Designing a minibinder against a gammaproteobacterial thioesterase

The site on this thioesterase from Gammaproteobacteria poses a mixed chemical problem. It sets the edge of a beta strand among hydrophobic side chains, charged residues and loop backbone, so a binder must cover nonpolar surface while making up for the water it strips from polar groups. All structures and binding outcomes here are computed predictions, and none has been measured.

Target sequence: MENLLQDFPVVTEIPVAWGEMDALQHVNNVVYFRYFETARIDYFRHIQLMEDIAITQIGPVLSETQCRYKIPVTFPDTLLVGSRVSDVQADRFSMEYQVVSKKLGKVTTTGSATVVMFDFKNGTKAKLSERILDAIQTLQDLPS

Starting minibinder, 67 residues: NMLEAILEILQNLLDNVRRDPSIVDFISGVAFPLEDGYLAVDMEDGKVESAIRALRDAIREMERRLQ

The two are predicted to dock like this:
């Protein structure tokens, strides 16, 4: 199980709720985007992103997101959602997600997101700060 | 504090959408951590009225938490 998420510096544990099942008794496809969102927020906590946002009014907005469904997830289960940053550019970066089912011991789902830095005061795209870039690099260099 | 910062961000984003509605073609959503979870705002592509409503609802929720 640890090997399945070895390349992910942040792993978020999410219990599957019974109410997330669809008519086929599997986690509804749209729910996986909420799991990714939870993991993305957990990643942002690890780099203290909200502290910067509160000072600068420059913060992340979601531009695109994708999900690939390999194996259906069924209640009861607990998911380990790995998140990492890739493709860092001046004003944006990608996030990658990998979902592991504790019950199945397998990767069930993968996903990605495009995150763009936005200046909420001026309504324009903004550059990633050196502090945020350094925080991401430090987190990504830590042993899993 | 962090709740006040989030409220200000949401107010500014609402103002930006009103000034330049094309923003909704670009932003699919925003989310911010809270002590007991997070606040998320889903913004539908090409639906300015839906984005304005979602932002106003989020602002009301943040105002309630600040009481």

Each variant makes one or two swaps in the template, meaning the best design so far, and is compared with it.

Variant 1 makes I27Y and S28P. Binder Ile27, in a loop, rests against target Val61 and Phe118. Ser28, on the binder's first strand, pairs backbone to backbone with target Leu62 and hydrogen-bonds to the Ser63 backbone. Would these swaps be expected to raise or lower binding?

Result: They are predicted to lower it, and by a lot. The binder can no longer be placed on the target with confidence. Proline lacks the amide hydrogen used in strand pairing, making it a plausible culprit, though the bulkier tyrosine may contribute. The template stays.

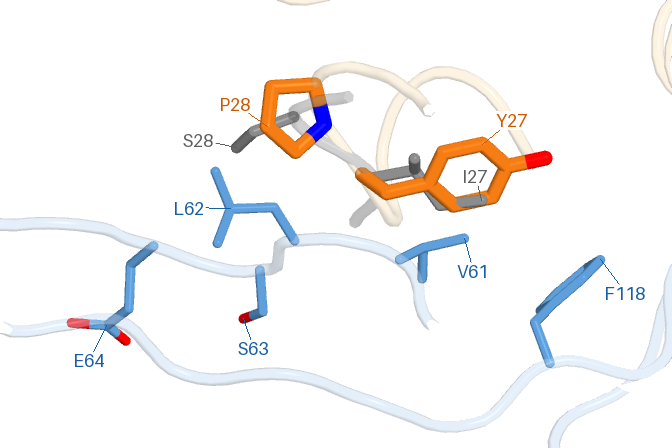
I27Y and S28P near target Val61, Leu62, Ser63 and Phe118, with old side chains gray, new ones orange and target residues blue. Throughout, dashed lines are the polar contacts of just the one model drawn; a bond that most other predictions lack is treated as absent in the text.

Variant 2 makes L13M and L34N. Leu13, on the binder's first helix, touches target Phe120, while the backbone of first-strand Leu34 hydrogen-bonds to target Arg45. What is this expected to do to the strength of binding?

Result: Probably weaken it greatly. Met13 still meets Phe120, but Asn34 only grazes Arg45. Binder Asn12 and Val30 lose Phe120, and binder Ile9 loses target Ile53, suggesting that one or both leucines help position the wider interface. Neither swap is kept.

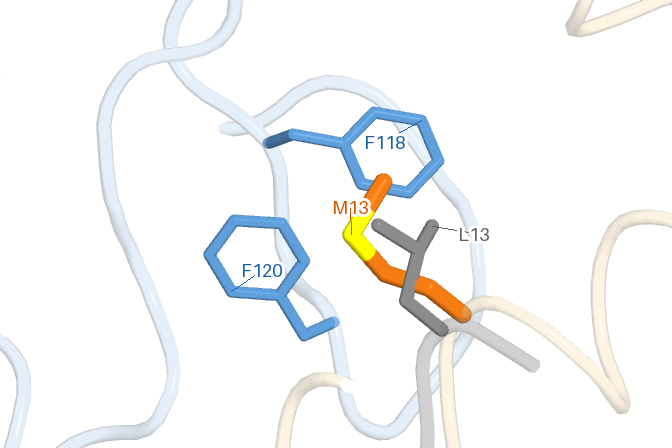
L13M beside target Phe118 and Phe120.

Variant 3 makes E8A and A40N. Binder Glu8, on the first helix, lies against target Gln57, and binder Ala40, on the second strand, just reaches target Glu37. Is the pair worth making?

Result: Probably not; binding is predicted to fall. Asn40 gains a hydrogen bond to Glu37, but Ala8 scarcely reaches Gln57, and the binder loses hydrogen bonds to target Ser63 and Arg45 and a contact with Met50. These losses may outweigh the new bond. Both swaps are dropped.

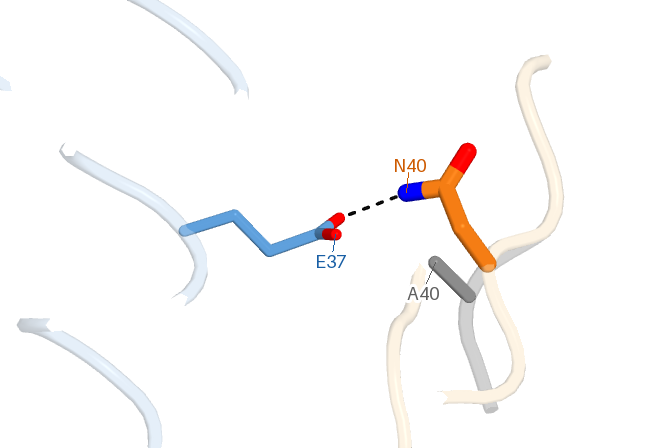
A40N beside target Glu37.

Variant 4 makes N16H. Asn16, on the binder's first helix, hydrogen-bonds to the backbone of target Phe120 and touches Gly123 nearby. Is the swap expected to be affinity-enhancing or affinity-reducing?

Result: Expected to be neither. His16 bonds to the backbones of both residues and touches target Asn122. Other contacts shift, with binder Ile9 leaving target Ile53 and binder Glu8 bonding to target Gln57, so gains and losses may cancel. The template keeps Asn16.

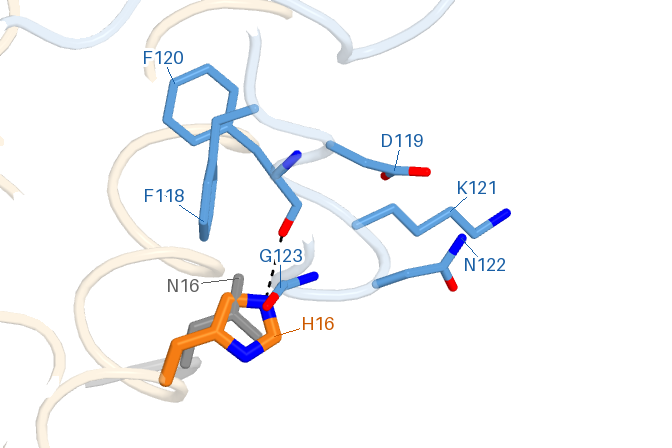
N16H beside target residues Phe118 through Gly123.

Variant 5 makes Y38I. Tyr38, on the binder's second strand, lies against Glu37, Thr38 and Ile41 of a target helix and hydrogen-bonds to the first two. Does this variant weaken or strengthen the modelled association?

Result: It is predicted to strengthen it. Ile38 touches the same three residues without either hydrogen bond. A compact, beta-branched side chain suits a strand and may fit this helix better, while the tyrosine's bonds may gain little over bonds to water. Y38I joins the template.

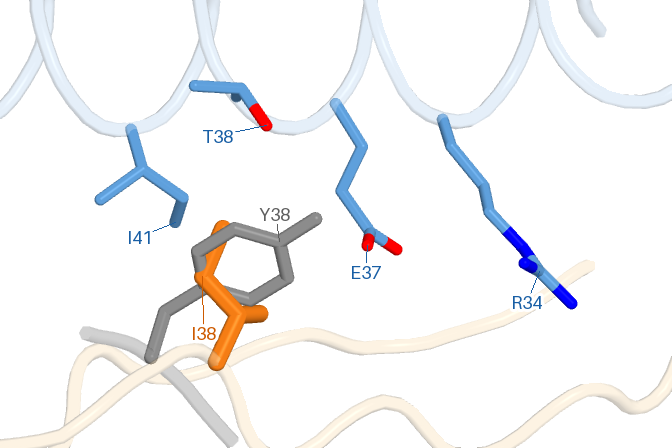
Y38I near target Arg34, Glu37, Thr38 and Ile41.

Variant 6 makes S28K and E44S. Binder Ser28 bonds to the backbones of target Leu62 and Ser63, whereas binder Glu44 sits in a loop with no lasting target contact. How do the swaps change predicted affinity?

Result: They probably raise it. Lys28 keeps the Leu62 pairing and lies against Ser63, Ser44 makes no stable contact, and binder Phe26 gains target Ser63 and Val116. Both swaps make the binder less negative, which may suit a strand bearing target Glu64, though their effects cannot be separated. Both are carried forward.

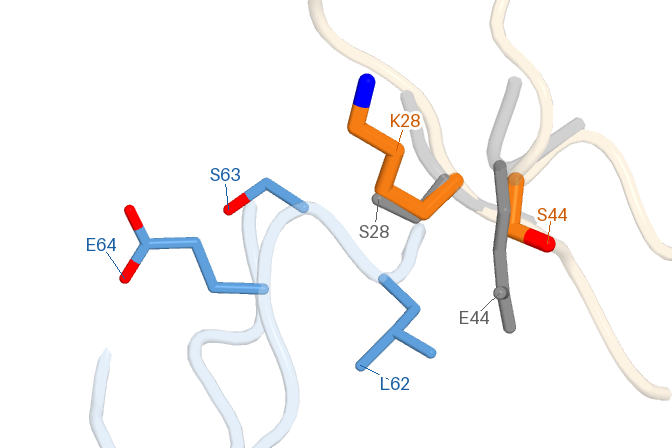
S28K and E44S, shown with target Leu62, Ser63 and Glu64.

Variant 7 makes N16A and I38F. Binder Asn16 bonds to the target Phe120 backbone, and binder Ile38 rests on target Thr38 and Ile41. Relative to the template, would binding be expected to rise or fall?

Result: Fall, most likely, and steeply. Ala16 loses the hydrogen bond and only brushes target Gly123, while Phe38 touches target Glu37 and Ile41 but leaves Thr38. The cause could be the lost bond, an awkward ring against the helix, or both. Neither swap is kept.

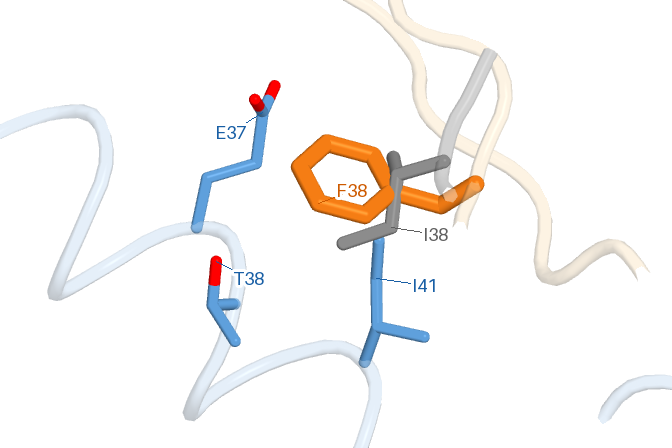
I38F beside target Glu37, Thr38 and Ile41.

Variant 8 makes F26Q and K28D. Phe26, on the binder's second helix, covers target Val61, Ser63, Val116, Phe118 and Lys125. Binder Lys28 pairs with target Leu62 and touches Ser63. What, if anything, is expected to happen to binding?

Result: It probably weakens. Gln26 makes only glancing contacts, whereas Asp28 keeps those of the lysine. Lost aromatic packing and a negative charge near target Glu64 are both possible costs. The template is unchanged.

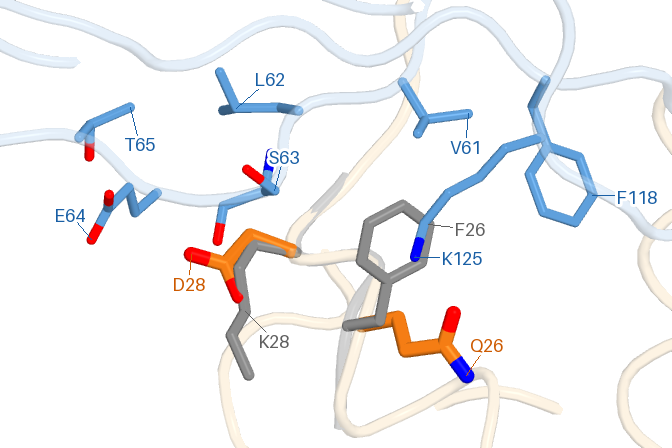
F26Q and K28D near target Val61 through Thr65, Phe118 and Lys125.

Variant 9 makes S22D on the binder's second helix, where Ser22 has no persistent contact with the target. Is it worth making?

Result: Not for binding; no change is expected. Asp22 also stays clear of the target, so its charge is presumably too distant to matter. Ser22 stays.

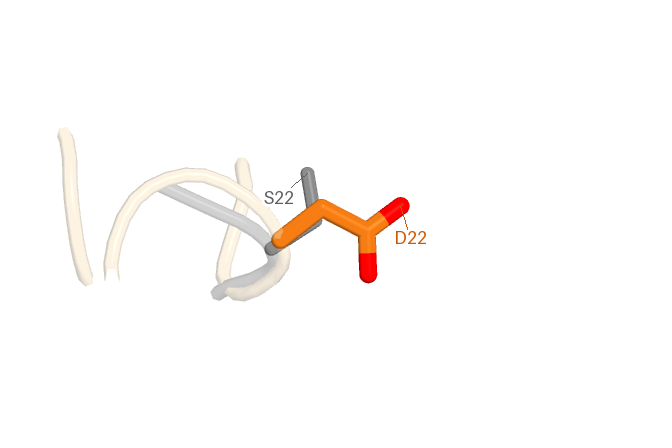
S22D, with no target residue close enough to be drawn.

Variant 10 makes M2A and I9V in the binder's first helix. Met2 touches target Met50 and Ala54, and Ile9 touches target Ile53 and Phe120. Is the pair predicted to enhance or reduce affinity?

Result: It is expected to do neither. Ala2 loses steady contact, while Val9 keeps Phe120, gives up Ile53 and bonds through its backbone to target Gln57. The lost packing may be peripheral, or offset by that bond. Neither swap is adopted.

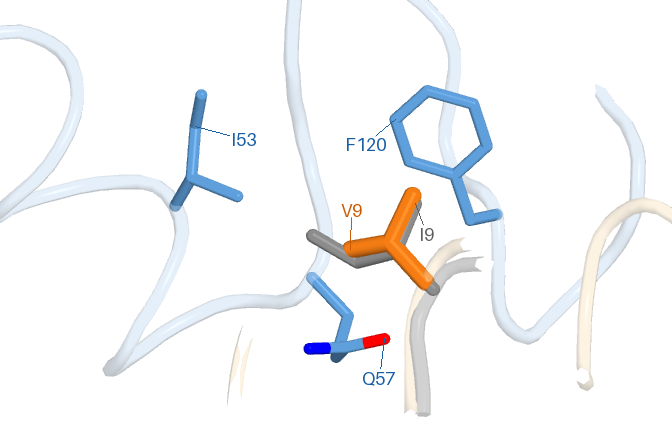
I9V near target Ile53, Gln57 and Phe120.

Variant 11 makes M2Q and K28E. Binder Met2 lies on target Met50 and Ala54, and binder Lys28 runs alongside target Leu62 and Ser63. Is this variant expected to weaken or strengthen the association?

Result: It weakens the modelled association. Gln2 retains Met50, and Glu28 keeps the strand pairing but now touches target Glu64. Repulsion between acids would fit both this outcome and the one with K28D, although each comes with a second swap. The template stays.

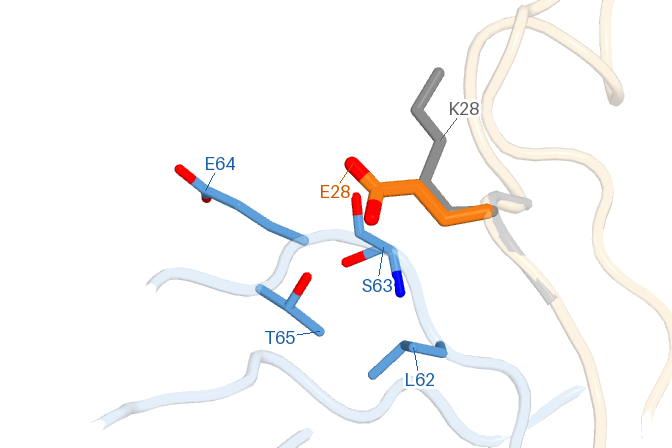
K28E beside target Leu62, Ser63, Glu64 and Thr65.

Variant 12 makes N16H and A40S. Binder Asn16 bonds to the target Phe120 backbone, and binder Ala40 only skims target Glu37. How does the pair change predicted affinity?

Result: It probably raises it. His16 bonds to the backbones of target Phe120 and Gly123, and Ser40 bonds to Glu37. Binder Glu8 also gains a hydrogen bond to target Gln57, and binder Ile23 reaches target Phe118. Since N16H alone is neutral on an earlier template, the gain may depend on serine or on the combination. Asn40 also bonds to Glu37 in a variant that fares worse, so that bond is no guarantee. Both swaps enter the template.

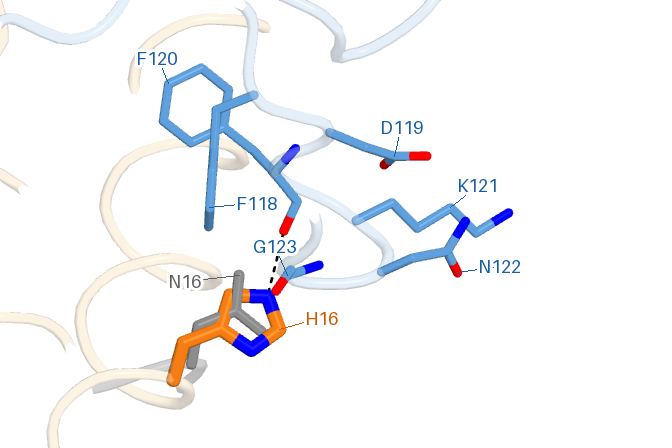
N16H alongside target Phe120, Lys121, Asn122 and Gly123.

Variant 13 makes N12K and F26E. Asn12, on the binder's first helix, hydrogen-bonds to target Gln57, and binder Phe26 covers target Ser63, Val116, Phe118 and Lys125. Would the swaps be expected to raise or lower binding?

Result: Neither; they are predicted to leave it about the same. Lys12 trades the hydrogen bond for packing against target Gln57, Phe120 and Lys121. Glu26 forms a salt bridge with Lys125, which may compensate for the missing ring in a way uncharged glutamine cannot. Neither swap is kept.

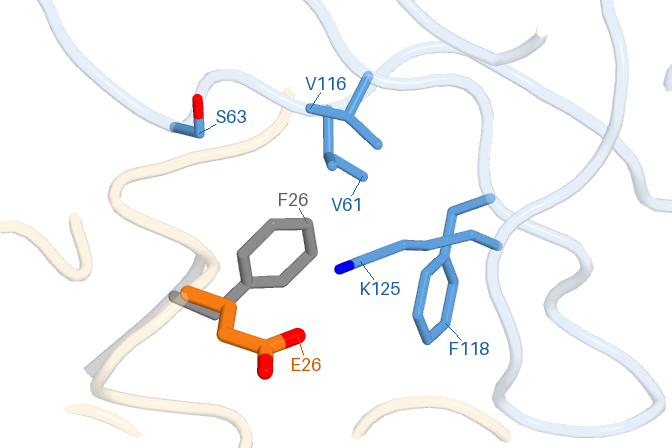
F26E near target Val61, Ser63, Val116, Phe118 and Lys125.

Variant 14 makes N12K alone, replacing the binder asparagine that bonds to target Gln57. What is it expected to do to binding strength?

Result: Probably nothing. Lys12 again lies along target Gln57, Phe120 and Lys121, but binder Glu8 loses its packing against Gln57, and binder Val30 loses target Val61 and Phe120. The exchange appears roughly even, and Asn12 remains.

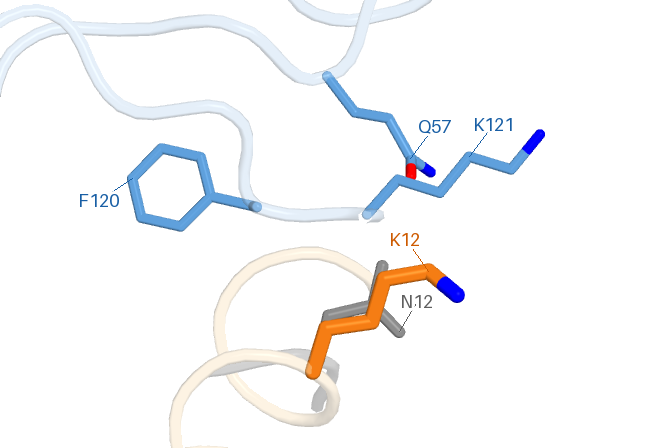
N12K beside target Gln57, Phe120 and Lys121.

Variant 15 makes I23L on the binder's second helix, where Ile23 touches target Phe118. Is the swap worthwhile?

Result: Not for binding, which is predicted to hold steady. Leu23 meets the same ring, suggesting that either of these similarly sized hydrophobic side chains serves. A new hydrogen bond from binder His16 to the target Lys121 backbone brings no evident benefit. Ile23 stays.

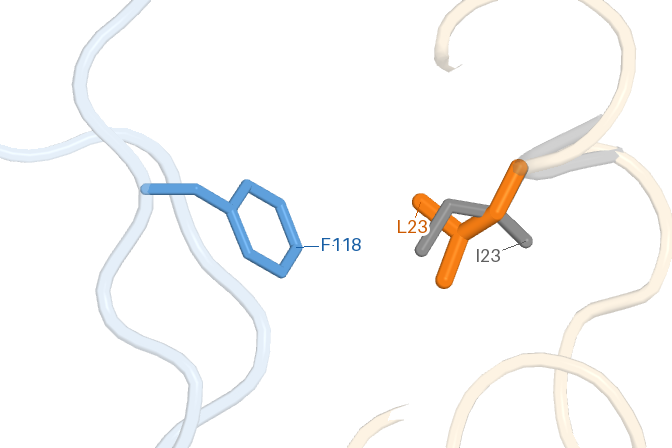
I23L beside target Phe118.

Variant 16 makes I9L and N12K. Binder Ile9 rests on target Ile53 and Phe120, and binder Asn12 bonds to target Gln57. Is this pair expected to enhance or reduce affinity?

Result: Neither is expected. Leu9 keeps both contacts and adds Gln57, while Lys12 touches Gln57 and Phe120. Binder Leu13 and Phe32 gain contacts with the target's Phe118 and Phe120 as binder Ile23 and Val30 lose them, so the packing seems simply redistributed. The template is unchanged.

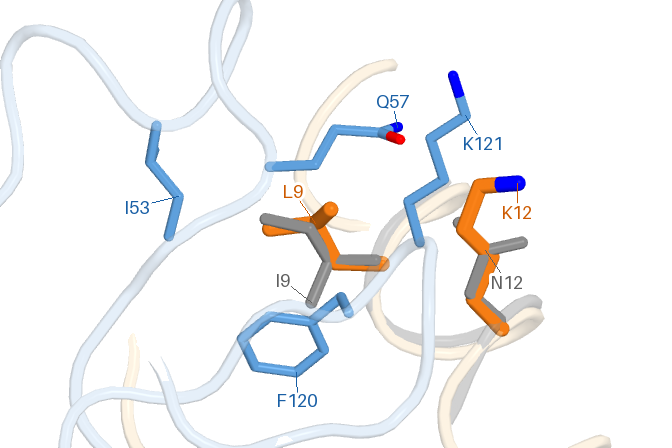
I9L and N12K near target Ile53, Gln57, Phe120 and Lys121.

Variant 17 makes A31M on the binder's first strand, where Ala31 faces target Glu37 and Ile41. Does it weaken or strengthen the modelled association?

Result: It is predicted to do neither. Met31 keeps both contacts and reaches target Arg40, while binder Ile38 loses target Thr38. There appears to be room for a longer side chain but little reward for it. Ala31 remains.

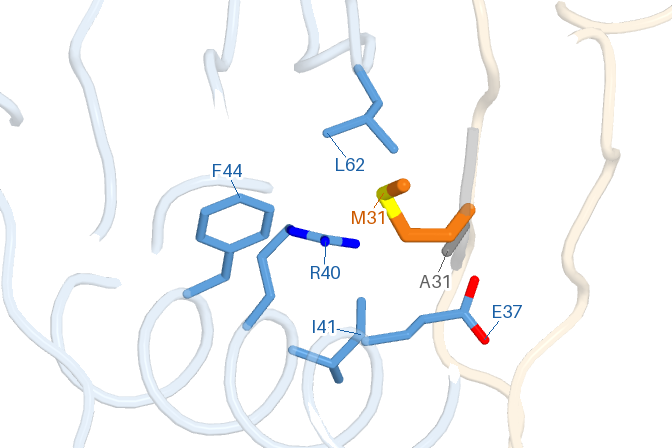
A31M near target Glu37, Arg40, Ile41, Phe44 and Leu62.

The best design overall is variant 12, which carries N16H, S28K, Y38I, A40S and E44S. It is predicted to bind far better than the starting design, and its interface is modelled with confidence.

Final sequence: NMLEAILEILQNLLDHVRRDPSIVDFIKGVAFPLEDGILSVDMSDGKVESAIRALRDAIREMERRLQ

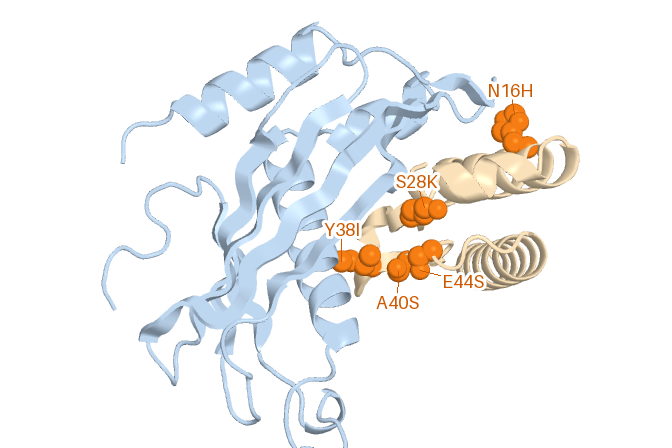
The final complex, with the target pale blue, the binder pale orange and side chains that differ from the start as orange spheres.

The predictions favor a binder that pairs its backbone at positions 28 and 29 with target Leu62 and surrounds that pairing with hydrophobic side chains. Binder Ile9, Leu13, Ile23, Phe26, Ile27 and Val30 cover the target surface around Val61, Phe118 and Phe120, while binder Ala31, Pro33 and Ile38 meet target Ile41. At binder position 38, isoleucine is favored over tyrosine, the only gain traced to a single swap.

Among polar side chains, the predictions favor lysine at 28 near target Glu64, a residue at 16 that can hydrogen-bond to the backbone around target Phe120, and serine at 40 facing target Glu37, though each preference rests on paired swaps. Binder positions 9 and 23 tolerate similar aliphatic residues, positions 2, 12, 22 and 31 allow some variation, and position 26 appears to accept either an aromatic ring or a glutamate that reaches target Lys125.

The changes to avoid, all seen in paired swaps with weaker predicted binding, are proline or an acid at 28, glutamine at 26, and the combinations L13M with L34N, E8A with A40N, and N16A with I38F.